Engineer: The target is a type II toxin-antitoxin system HigB family toxin from Persicobacter psychrovividus: MVKTRNRIISDKVIREFLLKHPTAKHVFERWLFDAKRGIFKNFDDLQKTFRAPDKAGKNIVFNIGGNKYRLVADIRMTENRAIFYILFVGTHKAYDQIKAEEL

The starting binder is a nanobody, numbered sequentially along its chain: QVQLVESGGGLVQAGGSLRLSCTASGRTSSILKMAWFRQAPGKEREFLATVFWTDDDTYYMDSVKGRFTISRDKGKNTVYLQMDSLKPEDTAVYYCTARLVFDLIKRYWGQGTQVTVSS

Structure prediction before any mutation:
Amino acid sequence: MVKTRNRIISDKVIREFLLKHPTAKHVFERWLFDAKRGIFKNFDDLQKTFRAPDKAGKNIVFNIGGNKYRLVADIRMTENRAIFYILFVGTHKAYDQIKAEEL
Amino acid sequence: QVQLVESGGGLVQAGGSLRLSCTASGRTSSILKMAWFRQAPGKEREFLATVFWTDDDTYYMDSVKGRFTISRDKGKNTVYLQMDSLKPEDTAVYYCTARLVFDLIKRYWGQGTQVTVSS
């Protein structure tokens, strides 16, 4: 059992997205579970838990549900925990309209 | 809600320096990070640099790295942009921006300050 818990700020962004995209619920719930429980001290640790995360400046881009969805977060990682500041949640098409490193 | 007011713009000769300031008021305890953008006439807005508010972590676009320095003074709720080795191409309106923890999707913008670099 992991004693240190990570924080997601804010789950509200994901819940609002899921109201419009209810079929995405299980893949985002899995992402949240992994993000809240993992031990992440650096980008390499993220790569061990998440498939093919990308850097965009200081931000991290996650592929959720295969290639269907994108989540962008500013992640502050310390020895004891990570804090995920969610800056964007959307479809792959919506993601193509933003510049993630500017978020 | 936060309000952002830029200052320090003006006319400067190429090779010179200028320091921009941006003071935040309102819900300043919620600031996650602040950033500078600029927009030259006829061009799209360009992201320049950001500073994370609590730990002073910074990021710069290659176009300004080494010449511009972003910094902040939490006590004054102020972010700075020190601009050195200025070029005519840096002529633009410079905008201060902020993201707040409780509404991270929204970006708050100042009114902008004009920087003009003469050759």

How does it sit?

Analyst: These structures and binding effects are computed estimates that experiments would have to confirm. In the binder's CDR1, Lys33 forms a salt bridge with target Asp74 and hydrogen-bonds to the backbone of target Leu103. CDR2 sets Asp55 and Asp57 against a basic patch, target Lys58 and Arg76. CDR3 covers a hydrophobic surface including target Ile9, Val13, Tyr85 and Leu87, while the framework rests against the target's C-terminal region.

Engineer: What happens in the first round, with L32V and K33N in CDR1 and D57Q in CDR2?

Analyst: It ranks far worse, with no reliable pose. Neutral amides cannot reproduce the salt bridges of binder Lys33 and Asp57, a plausible cause, though the swaps aren't separated here.

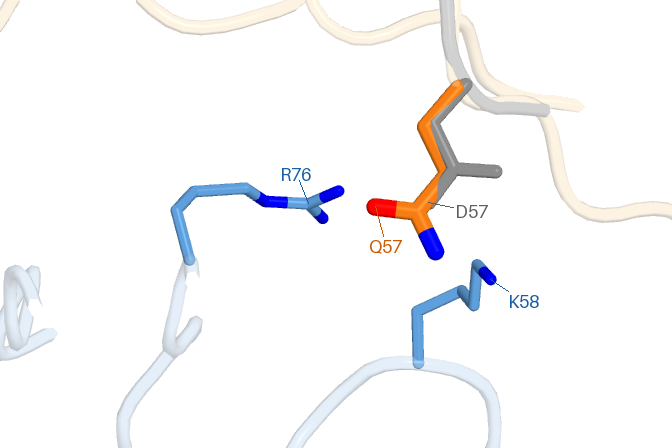
D57Q, overlaid on the earlier pose near target Lys58 and Arg76, with the old side chain gray, the new one orange and target residues blue. Only one of the repeated predictions is pictured each time, with dashes for its possible hydrogen bonds; the text goes by what most predictions agree on, which may be fewer bonds.

Engineer: And K33P, with F52L and Y59K in CDR2?

Analyst: Predicted affinity decreases sharply, and the binder's placement is uncertain. Proline removes the charge facing target Asp74. Binder Phe52 lay against target Arg76, and binder Tyr59 against target Gly57 and Lys58, where a lysine might be repelled.

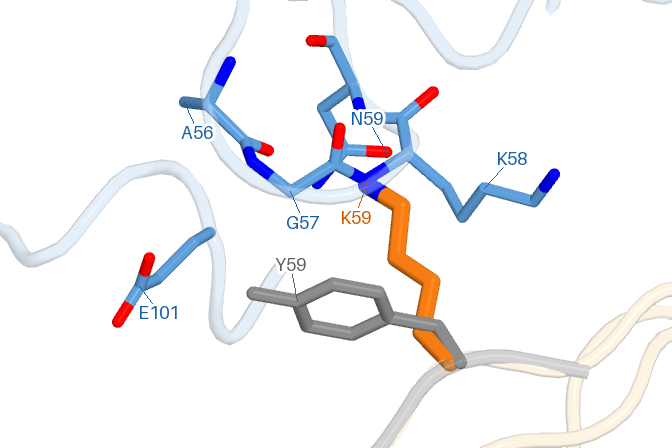
Y59K, overlaid on the earlier pose near target Gly57, Lys58 and Glu101.

Engineer: What about R107Y alone, in CDR3?

Analyst: That underperforms in silico. Binder Arg107 donated a hydrogen bond to the backbone of target Glu102, whereas tyrosine only grazes target Glu102 and Leu103. Framework Met61 also loses target Glu101, suggesting a looser hold on the target's tail.

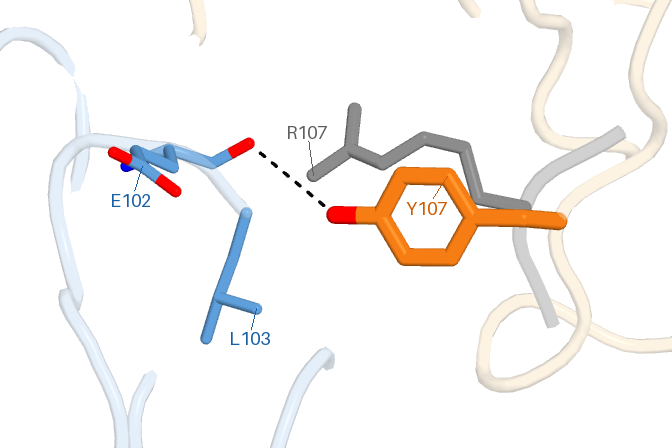
R107Y beside target Glu102 and Leu103.

Engineer: How does K33R fare with L104F and R107K in CDR3?

Analyst: It is far inferior by the score. No dependable pose emerges, although the charges are conserved. Shape may matter: binder Leu104 nestled among target Ile9, Tyr85, Ile86 and Leu87, where phenylalanine would add bulk, and both basic side chains change their reach.

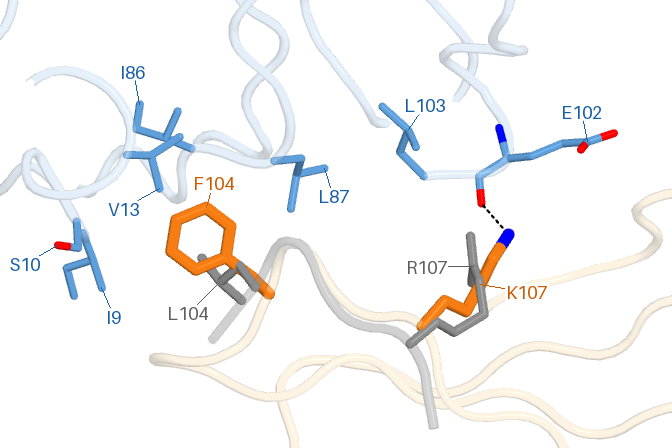
L104F and R107K with target Ile9, Leu87, Glu102 and Leu103.

Engineer: And L32V by itself?

Analyst: It ranks better and becomes the parent sequence, the design that further swaps build on. The shorter valine still rests on target Tyr85, so the contacts don't explain the gain. The first round's loss therefore probably involved its other swaps.

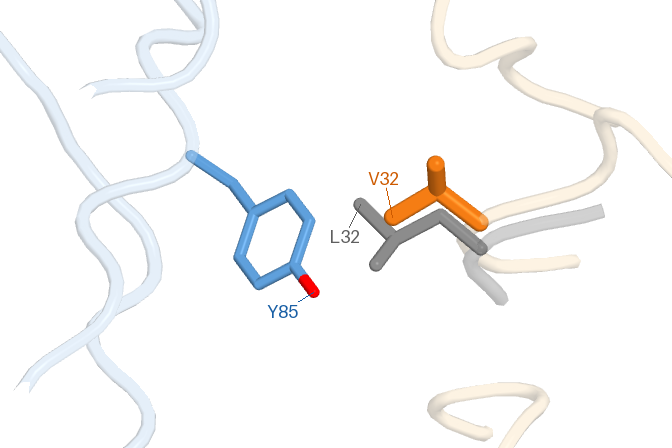
L32V beside target Tyr85.

Engineer: What follows from Y59F, with R99Y and V101I in CDR3?

Analyst: A large decrease in predicted affinity, with the new contacts unresolved. Binder Arg99 lay against Leu103, the target's last residue, where a positive charge may suit the chain end. Binder position 59 also loses its hydroxyl, and position 101, which only brushed target Ile9, grows.

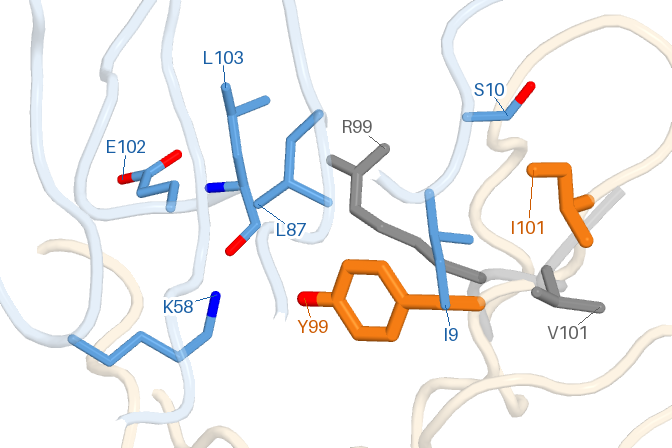
R99Y and V101I with target Ile9, Leu87 and Leu103.

Engineer: Suppose V101I comes with D57L and, in CDR3, I105L?

Analyst: The variant ranks far worse and cannot be placed with confidence. Leucine cannot replace binder Asp57's salt bridges to target Lys58 and Arg76. Different branching at binder position 105 might also disturb packing against target Val13 and Leu87.

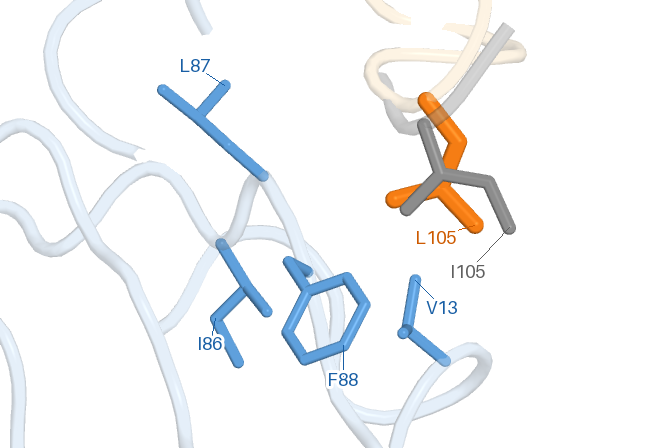
I105L near target Val13, Leu87 and Phe88.

Engineer: How about D55S and Y59F in CDR2, plus I105T?

Analyst: It underperforms heavily in silico, leaving no trustworthy pose. Serine gives up the charge that paired with target Arg76, phenylalanine drops a hydroxyl, and threonine adds polarity near target Val13 and Leu87. No single swap can be blamed.

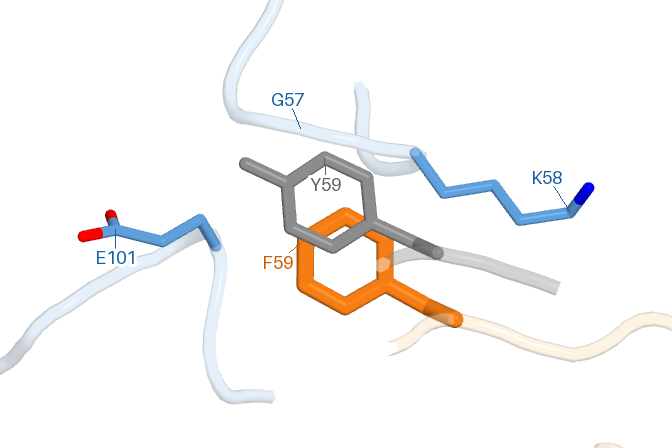
Y59F near target Gly57, Lys58 and Glu101.

Engineer: What does L104P do alone?

Analyst: Predicted affinity decreases greatly. Binder Leu104 covered target Ile9, Tyr85 and Leu87, while proline lies against target Ile86 instead. Binder Arg107 gains contact with target Leu103, but in this sequence that apparently cannot offset the lost hydrophobic cover.

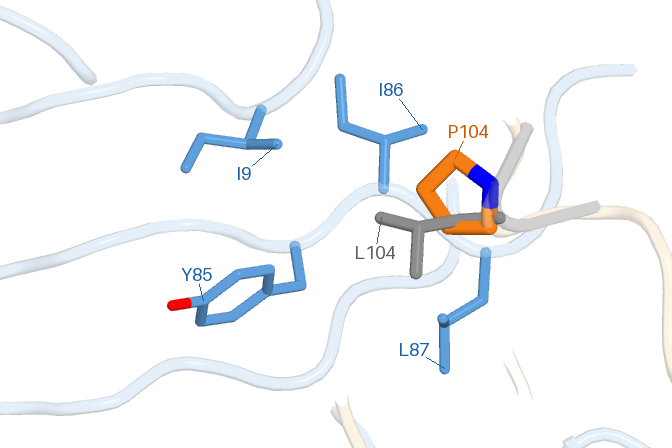
L104P with target Ile9, Tyr85, Ile86 and Leu87.

Engineer: And K33R, I105Y and R107M together?

Analyst: That is far inferior by the score, and its binding mode is unclear. Methionine's side chain cannot donate the hydrogen bond to target Glu102, tyrosine may crowd target Val13 and Leu87, and arginine may fit poorly beside target Asp74.

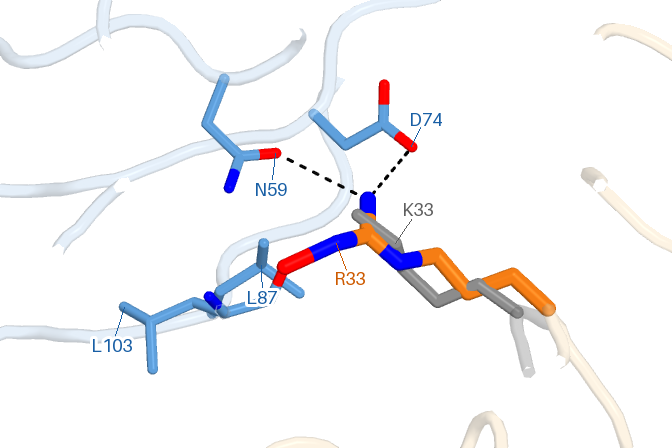
K33R among target Asn59, Asp74, Leu87 and Leu103.

Engineer: What about D57I and T58D in CDR2, with R99K?

Analyst: It ranks far worse. Binder Ile57 touches target Arg76, but the salt bridges at that position are gone. Binder Thr58 only skimmed target Lys58, and its replacement finds no stable partner, so moving the acid along doesn't appear to compensate. Binder Lys99 keeps target Leu103 and adds target Leu87.

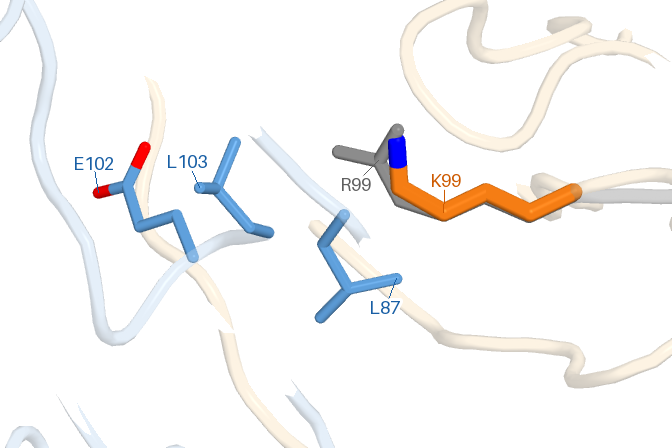
R99K with target Leu87, Glu102 and Leu103.

Engineer: And K33M on its own?

Analyst: Predicted affinity decreases steeply, and no convincing pose remains. In the parent sequence, binder Lys33 links target Asn59, Asp74 and the Leu103 backbone. Methionine has a similar length but no ammonium group, so this isolated swap suggests that the polar network anchors the binder.

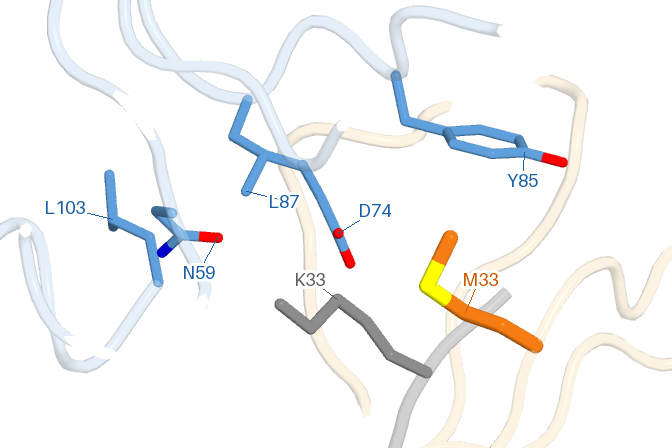
K33M among target Asn59, Asp74, Tyr85 and Leu103.

Engineer: How does F52I fare?

Analyst: It underperforms the parent sequence in silico. Binder Phe52 spanned target Asp74, Arg76 and Tyr85, and isoleucine keeps only the arginine, though binder Val101 settles onto target Ile9. A flat ring may suit this spot better than a branched chain.

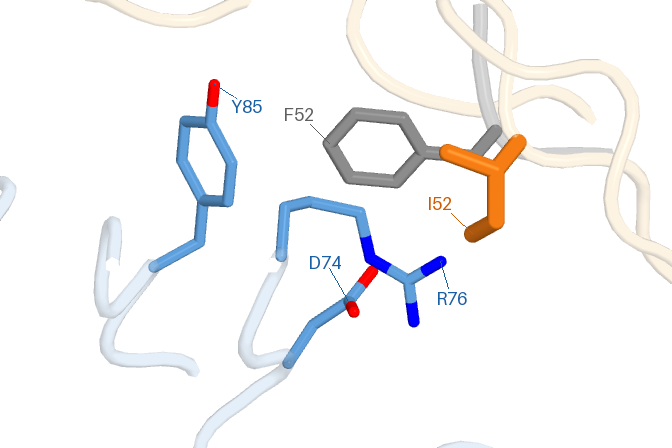
F52I beside target Asp74, Arg76 and Tyr85.

Engineer: What about F52H, L104P and I105T together?

Analyst: That outperforms the parent sequence in silico, and all three swaps are carried forward. Binder His52 retains only target Arg76 from phenylalanine's partners, binder Thr105 keeps target Val13 and Leu87, and binder Val101 closes onto target Ile9. Binder Pro104 now covers target Ile9 and Tyr85, which it failed to do alone. The accompanying swaps may let the loop seat proline differently, but their shares are unknown.

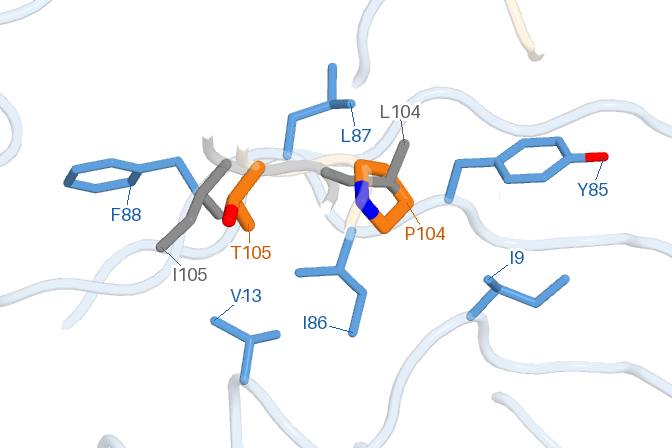
L104P and I105T with target Ile9, Val13, Tyr85 and Leu87.

Engineer: And F102D, in CDR3?

Analyst: The ranking is essentially unchanged, and the swap isn't kept. Neither side chain makes lasting contact with the target, which probably explains why such different chemistry is tolerated.

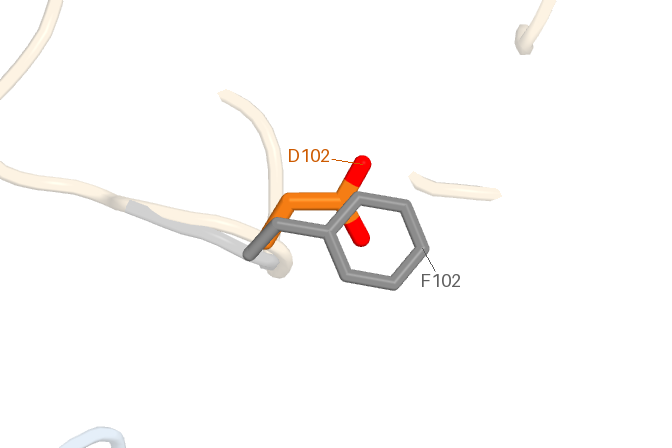
F102D, with no target residue close enough to be drawn.

Engineer: What happens with V32L, D56G in CDR2, and V101Q?

Analyst: Predicted affinity increases, making this the parent sequence. The restored binder Leu32 still rests on target Tyr85, and binder position 101 shifts from target Ile9 to that same tyrosine. Binder position 56 has no stable contact before or after, while binder Asp55 loses its salt bridge to target Arg76. Better cover of the tyrosine or a more flexible CDR2 might explain the gain, but neither is isolated.

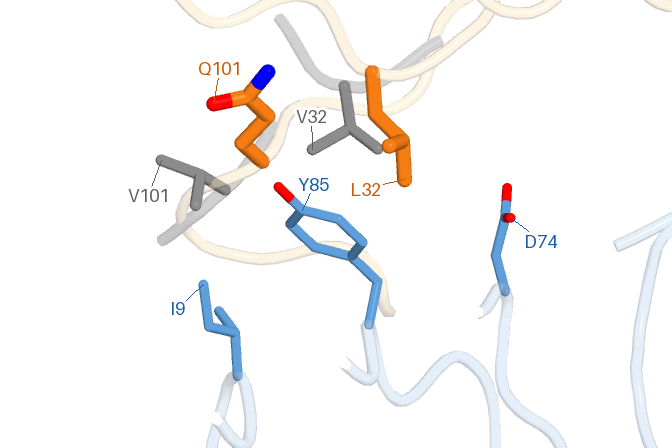
V32L and V101Q with target Ile9, Asp74 and Tyr85.

Engineer: Which design is best overall?

Analyst: That one, which carries F52H, D56G, V101Q, L104P and I105T. It ranks far better than the start, and its interface is confidently predicted: QVQLVESGGGLVQAGGSLRLSCTASGRTSSILKMAWFRQAPGKEREFLATVHWTDGDTYYMDSVKGRFTISRDKGKNTVYLQMDSLKPEDTAVYYCTARLQFDPTKRYWGQGTQVTVSS

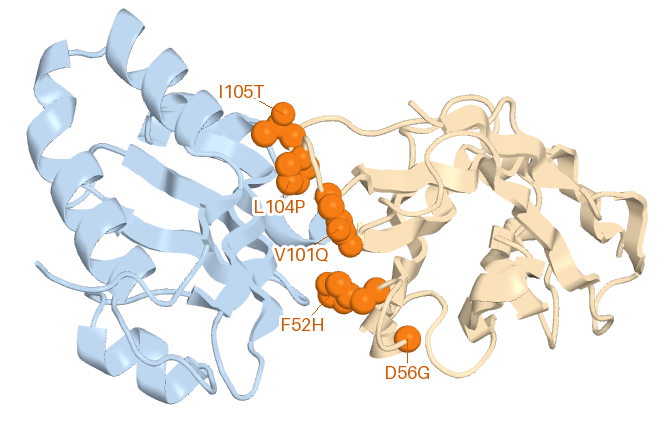
The final complex, with the target pale blue, the binder pale orange and side chains that differ from the start as orange spheres.

Engineer: So what does this target want from a binder?

Analyst: The predictions favor polar anchors beside a closely fitted hydrophobic patch. Single swaps best support binder Lys33, meeting target Asn59, Asp74 and Leu103, and binder Arg107, bonding to the backbone of target Glu102. Combined swaps suggest keeping binder Asp57 opposite target Lys58. A ring seems preferred at binder position 52, where histidine ends up hydrogen-bonded to target Asp74.

On the patch, binder Leu32, Gln101 and Pro104 surround target Tyr85, with the proline also covering target Ile9, and binder Thr105 meets target Val13 and Leu87. Binder Tyr59 lies on the target's Gly57 and Lys58, while binder Phe47, Met61 and Arg99 support the target's tail.

The predictions argue against replacing binder Lys33, neutralizing binder Asp57, giving up binder Arg107's hydrogen bond, or introducing L104P without its accompanying swaps.